The target was the sublancin immunity protein SunI-like PH domain-containing protein from Bacillales.

Target sequence: MVEISVKKIDNNFIIRWQLSKVEIPASEILNVHLDDTYGGDKKAAIRIGLPYGTTDRVVIETKKQTYILFTSNPSAIMKKLSA

Starting antibody Fv (heavy chain H: and light chain L:, each numbered sequentially): VH: EVQLVESGGGLVQPGGSLRLSCAASGFTLSDYAMNWVRQAPGKGLEWVGEIKDVLGIITTHYAESVKGRFTISRDDSKNSLYLQMNSLKTEDTAVYYCARFGRPISSWRPIPDKKGPWGQGTTVTVSS VL: DIVMTQTPLSLSVTPGQPASISCKSSQSVLTSAGRNYFNWVLQKPGQSPQRLIYEGSNRDSGVPDRFSGSGSGTDFTLKISRVEAEDVGVYYCMQTWDNTTFGQGTKLEIK

Predicted structure:
Amino acid sequence: MVEISVKKIDNNFIIRWQLSKVEIPASEILNVHLDDTYGGDKKAAIRIGLPYGTTDRVVIETKKQTYILFTSNPSAIMKKLSA
Amino acid sequence: EVQLVESGGGLVQPGGSLRLSCAASGFTLSDYAMNWVRQAPGKGLEWVGEIKDVLGIITTHYAESVKGRFTISRDDSKNSLYLQMNSLKTEDTAVYYCARFGRPISSWRPIPDKKGPWGQGTTVTVSS
Amino acid sequence: DIVMTQTPLSLSVTPGQPASISCKSSQSVLTSAGRNYFNWVLQKPGQSPQRLIYEGSNRDSGVPDRFSGSGSGTDFTLKISRVEAEDVGVYYCMQTWDNTTFGQGTKLEIK
Repeated sequence: MVEISVKKIDNNFIIRWQLSKVEIPASEILNVHLDDTYGGDKKAAIRIGLPYGTTDRVVIETKKQTYILFTSNPSAIMKKLSA
Repeated sequence: EVQLVESGGGLVQPGGSLRLSCAASGFTLSDYAMNWVRQAPGKGLEWVGEIKDVLGIITTHYAESVKGRFTISRDDSKNSLYLQMNSLKTEDTAVYYCARFGRPISSWRPIPDKKGPWGQGTTVTVSS
Repeated sequence: DIVMTQTPLSLSVTPGQPASISCKSSQSVLTSAGRNYFNWVLQKPGQSPQRLIYEGSNRDSGVPDRFSGSGSGTDFTLKISRVEAEDVGVYYCMQTWDNTTFGQGTKLEIK
């Protein structure tokens, strides 16, 4: 099972899952948090990973887009983003 | 309790430099976007700039009126924010505030942000 | 820059009467996550500014419940249900979505 990959390159966060790749400039990020509630079908968010539900999700809120990272280990993702 | 205290204001001639400090207590300054705001005598509030640590990446943004002349920095070991002001002009005369406007940049859960501290301000006068 | 336009710019109110301040932004300050990057700030005479309302409608700790914020996106309203003498000062709306900007301020005075 492929995990969500997170890297920091040249003031950008690079998020990969399967064939998808998202680049997020740090300057565009407004907030990053864990969220144990589904943001609802009405929110315009880019969803990355399997919504194999039940645990906290990593939410990255930017000026343009909101990204929801569905992961079985959201704490590990937060640590990689913080490292 | 959460608090911000500015210092370093004073009288300076046009073209001069001055460095303002803002000491934070009751919270970790690096967890938040931090801002400088100024208020000229008898005028409204004007944003000067921000500094934030986005998960290990430091970003800064400035109002166009100060870009290239002012630099925001911080010292995490002292939990302090700084504003270096160079090439000062008479229109930079104001009370300068540091402030925390919103939620932490990152958090382990969505916690309501029920505090938004502003400092008491420090006065900068740019005059011949 | 996002322009924040307050109306009115001045209010004179009899104690116990309600007050309402409108703020319009030139661009939406609502993110796709449903969060409004919008605050109301009060500067009392001789004091530094203090945040009253964050994210459009949430009161800061210690702010009386006679203050309420409403609106979303581009249109926001601050209401004071019953004005008291301690409420005098200048009220600013502000956005923190893109390079923070403030409204011009609304001066509230007691008649």

All structures and changes in binding were computed, not measured.

The first mutant carried L:W97L in CDR-L3, where the tryptophan had rested against target K63. With this substitution, the target was predicted to find the Fv a far tighter partner, and the mutant became the parent. Leucine kept the K63 contact, while H:K52 gained packing and a hydrogen bond at target S27 and H:S106 left target V32. A smaller side chain may have let the Fv seat better.

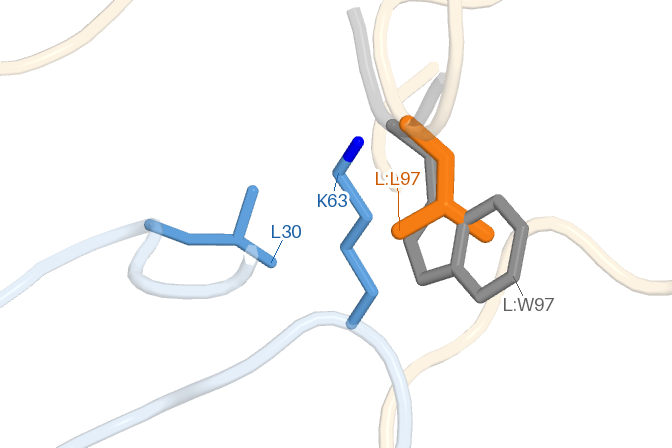
L:W97L beside target L30 and K63, with the old side chain gray, the new one orange and target residues blue. These views use one predicted model apiece and draw its polar contacts as dashes; a bond that most other predictions lack is treated as absent in the text.

H:I105V and H:I111Y were combined in CDR-H3. H:I105 had formed a main-chain hydrogen bond with target V32, whereas H:I111 had no lasting contact. The complex was predicted to form about as readily as the parent's, and neither substitution was kept. Valine preserved that bond and added one from its backbone to target N31. Tyrosine found no steady partner, so the interface probably changed little.

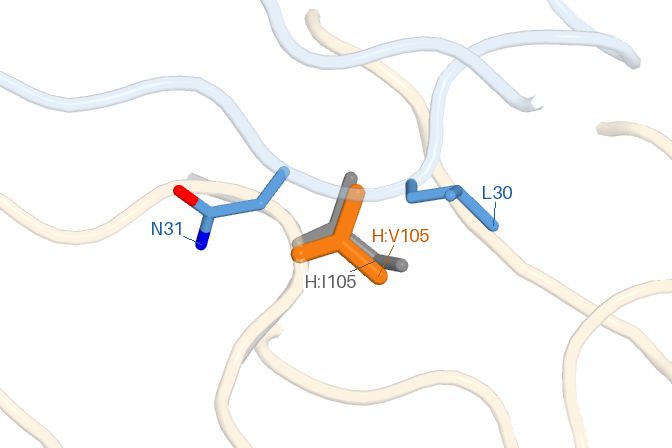
H:I105V beside target L30 and N31.

H:L55V shortened a CDR-H2 side chain that lay against target F13, V32, L81 and S82, its backbone bonded to target K8. This mutant was a weaker predicted binder than the parent and was dropped. Valine retained K8, L81 and S82 but no longer reached F13 or V32, probably leaving this hydrophobic patch underfilled.

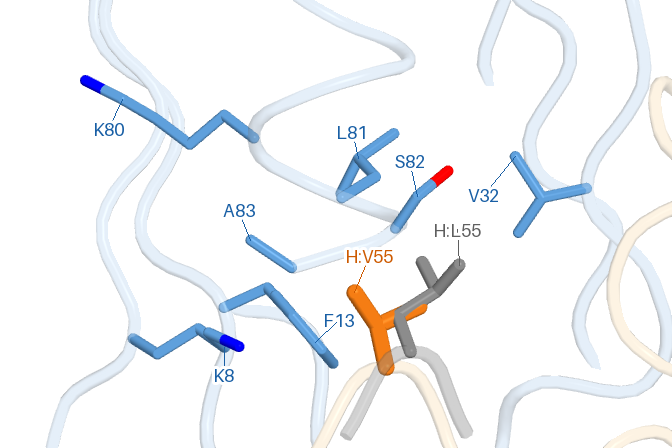
H:L55V among target K8, F13, V32, L81 and S82.

L:L97Y replaced the leucine lying against target K63. It produced weaker predicted binding, so leucine stayed. Tyrosine touched K63 and hydrogen-bonded to its backbone, and L:T31 met target E61, but H:K52 lost its hold on target S27. Those S27 contacts had also been absent with tryptophan, suggesting that an aromatic ring here shifted the Fv unfavorably.

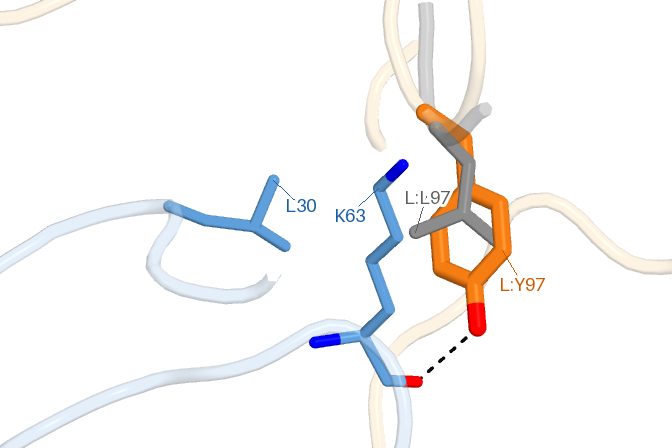
L:L97Y beside target L30 and K63.

H:I57D and H:T59S altered CDR-H2 together. The isoleucine had touched target K8, N11, F13 and A26, and the threonine A26 and S27. The target was expected to find this Fv a far looser partner, and the parent was retained. No reliable binding geometry emerged, so new contacts could not be assigned. Burying a charge beside F13 was a plausible cause, although neither substitution was tested alone.

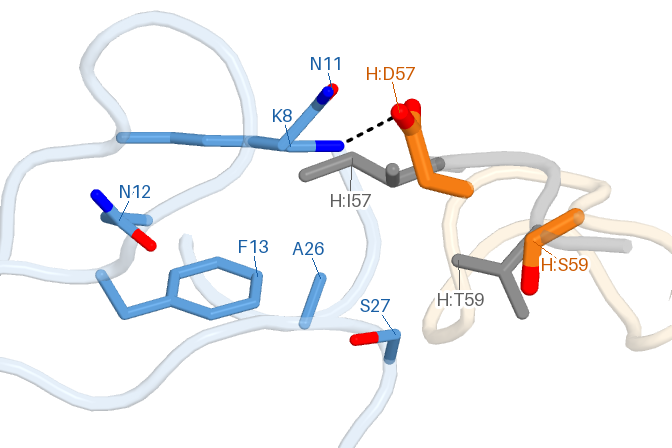
H:I57D and H:T59S with target K8, N11, F13, A26 and S27.

L:S32V replaced a CDR-L1 serine hydrogen-bonded to the backbone and side chain of target T66. The modelled complex formed about as readily as before, and the parent stood. Valine lost those bonds but packed against target A44, A45 and T66, with its backbone bonded to target Y38 and D41. L:T31 also reached target E61. The gains apparently balanced the losses.

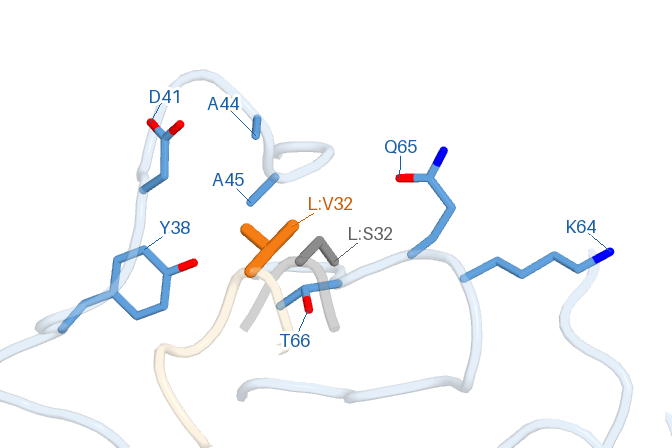
L:S32V among target Y38, D41, A44, A45 and T66.

H:W108Y exchanged a CDR-H3 ring that covered target L34, S75 and M78. The mutant was a predicted binder comparable to the parent and was not adopted. Tyrosine held L34 and M78 without S75, while H:S106 gained packing against target V32 and L:D98 against target K63. The full bulk of tryptophan seemed unnecessary.

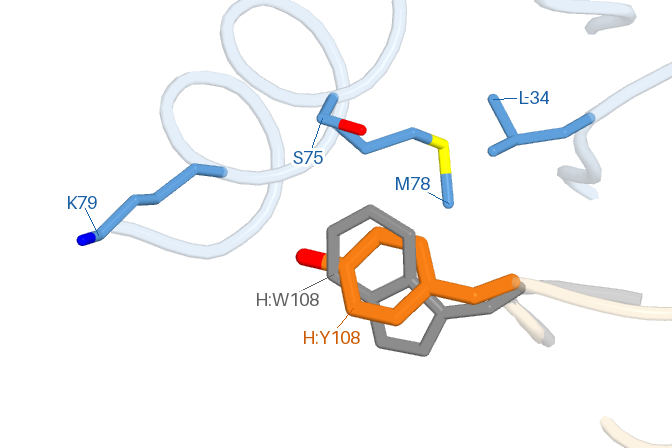
H:W108Y beside target L34, S75, M78 and K79.

L:A33S added a hydroxyl in CDR-L1, where alanine had touched target E61 and bonded through its backbone to target K43 and T66. It left predicted binding essentially unaltered and was not kept. Serine hydrogen-bonded to E61, packed against E61 and T66, and retained the T66 bond but not the K43 bond. One polar interaction had probably replaced another.

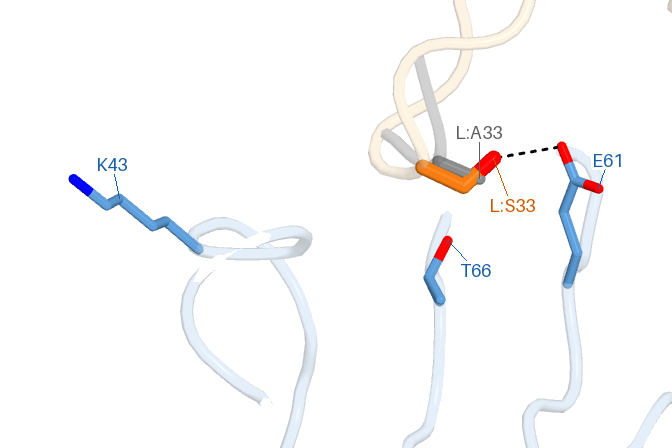
L:A33S beside target K43, E61 and T66.

H:G56E in CDR-H2 was paired with L:S32L. The glycine had only grazed target K8, and the serine had bonded to target T66. The target was predicted to find this mutant a looser partner, and it was set aside. Glutamate lay against target S82 and A83, and leucine against A44 and Q65, while H:L55 lost target V32 and L:L97 lost target K63. Either larger side chain could have displaced the Fv, though valine had been tolerated in place of L:S32.

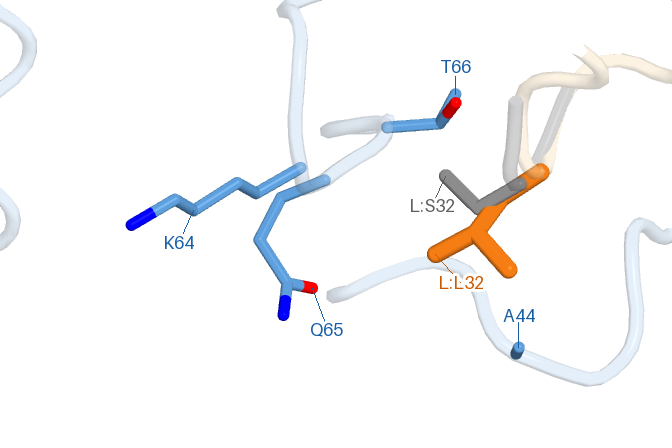
L:S32L beside target A44, K64, Q65 and T66.

H:P104S replaced a CDR-H3 proline whose backbone bonded to target N31. The complex was expected to form about as readily, and the parent remained. Serine made no persistent contact, and H:K52 lost its bonds to target S27 and I29. However, H:R103 bonded to N31 and H:I105 settled against target L30 and N31, which may have compensated.

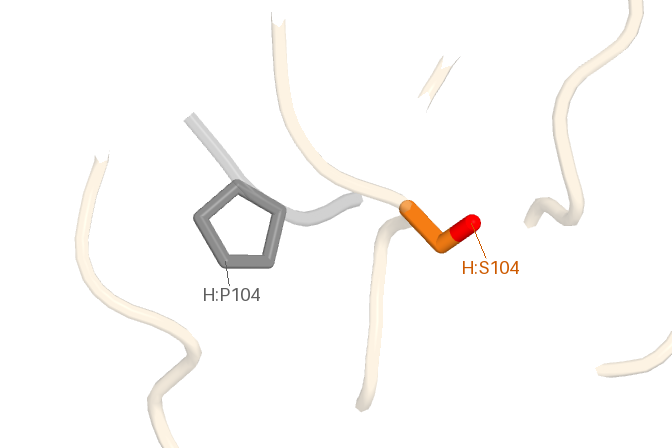
H:P104S, with the parent overlaid on the new pose and no target residue near enough to draw.

H:I105R introduced a long, charged side chain where the main chain paired with target V32. The mutant was a far weaker predicted binder than the parent and was discarded. Arginine held no steady contact, the V32 bond disappeared, and H:K52 and H:T59 both lost target S27. The loop probably could not accommodate arginine while staying aligned with the target strand.

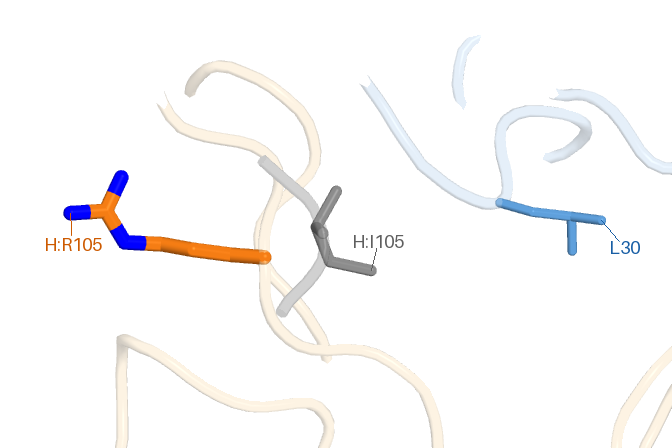
H:I105R beside target L30.

H:I105V was then made alone, at the same residue bonded to target V32. It produced essentially unaltered predicted binding, and isoleucine stayed. Valine maintained the main-chain bond, suggesting that either β-branched hydrophobic residue could support the extended backbone suited to strand pairing.

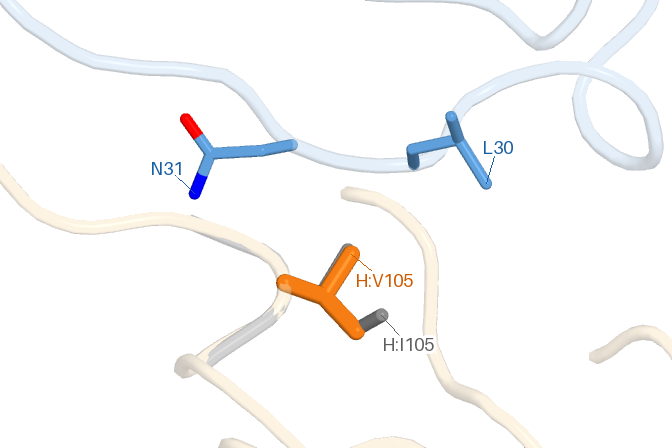
H:I105V as a single substitution, beside target L30 and N31.

H:W108E and H:P110D placed two acids in CDR-H3. The tryptophan had covered target L34, S75 and M78, and the proline had only brushed L34. The target was predicted to find this Fv a tighter partner, and it became the parent. Glutamate scarcely reached L34, aspartate lay against target H33, and H:S107 gained a main-chain bond with L34. H:K52 lost packing against target S27, as did H:L55 against target V32. Closer strand pairing may have outweighed those losses, but neither substitution could be credited separately.

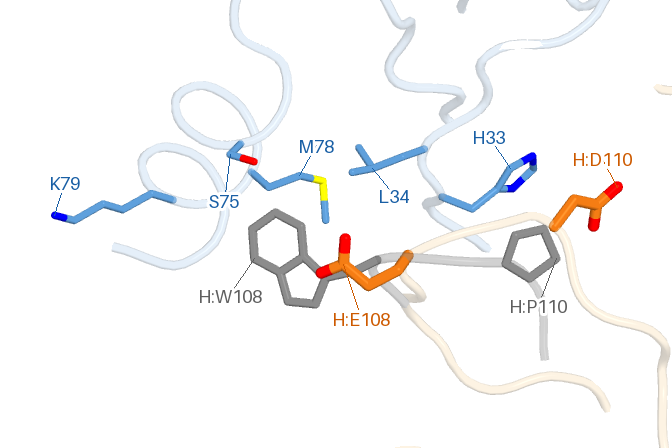
H:W108E and H:P110D beside target H33, L34, S75 and M78.

H:S106N and H:E108I changed two lightly engaged residues, the serine skimming target V32 and M78 and the glutamate target L34. The complex was predicted to form less readily, and the parent was kept. Asparagine only grazed V32, while the main-chain bond with L34 passed from H:S107 to H:I108. Although H:K52 and H:L55 recovered their lost packing, the shifted pairing may have suited the loop less well. Either substitution could have been responsible.

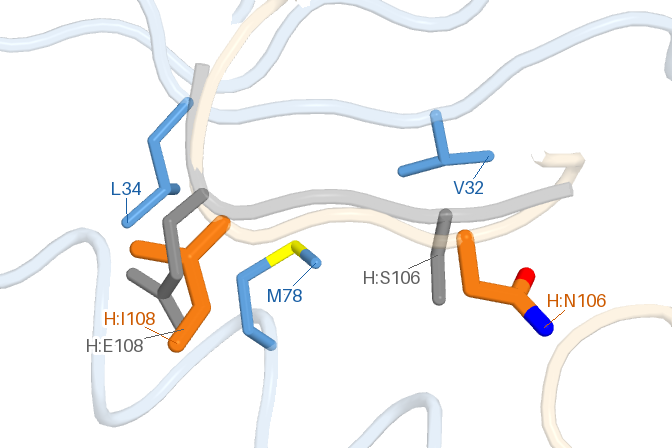
H:S106N and H:E108I beside target V32, L34 and M78.

H:L55F enlarged the leucine that, in this parent, touched target F13 and L81 and bonded through its backbone to target K8. It produced tighter predicted binding and was carried forward. Phenylalanine kept those contacts and added target V32, M78 and S82, while H:K52 again packed against target S27. The ring probably filled the hydrophobic patch that leucine covered partly and valine less still.

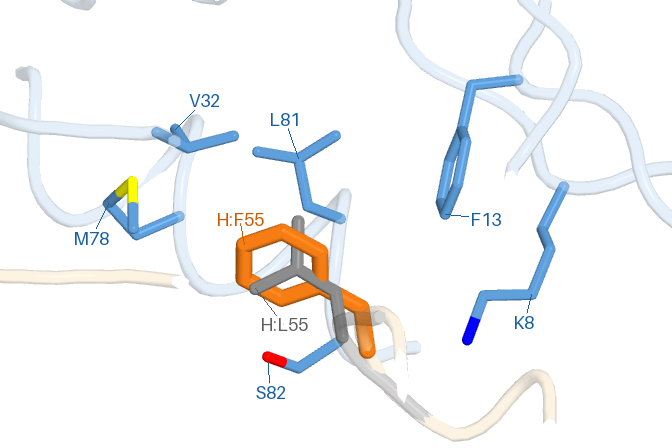
H:L55F among target K8, F13, V32, M78, L81 and S82.

The best design overall combined L:W97L, H:W108E, H:P110D and H:L55F. Its interface was modelled with confidence, and it was predicted to bind far better than the starting Fv.

Final sequence: VH: EVQLVESGGGLVQPGGSLRLSCAASGFTLSDYAMNWVRQAPGKGLEWVGEIKDVFGIITTHYAESVKGRFTISRDDSKNSLYLQMNSLKTEDTAVYYCARFGRPISSERDIPDKKGPWGQGTTVTVSS VL: DIVMTQTPLSLSVTPGQPASISCKSSQSVLTSAGRNYFNWVLQKPGQSPQRLIYEGSNRDSGVPDRFSGSGSGTDFTLKISRVEAEDVGVYYCMQTLDNTTFGQGTKLEIK

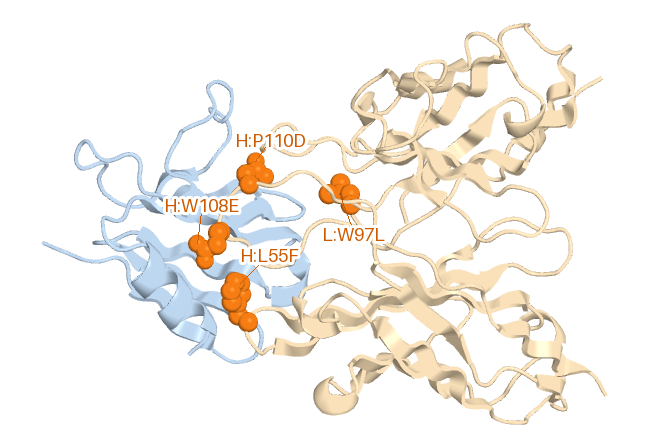
The final complex, with the target pale blue, the Fv pale orange and the substituted side chains as orange spheres.

Taken together, the predictions favored a large hydrophobic side chain, H:F55, against target F13, V32, M78 and L81, flanked by nonpolar H:V54 and H:I57. They favored CDR-H3 main-chain pairing with target V32 through H:I105 and H:S107, with isoleucine or valine at the former, and preferred H:E108 with H:D110 as a pair. On the light chain, they favored aliphatic L:L97 over an aromatic residue against target K63. Salt bridges from L:R35 and H:R103 to target E61, L:D98 to K63 and H:R109 to D36 also supported the modelled interface but were never varied. The predictions argued against a short side chain in place of H:F55, arginine in place of H:I105, and the pairs H:I57D with H:T59S, H:G56E with L:S32L, and H:S106N with H:E108I.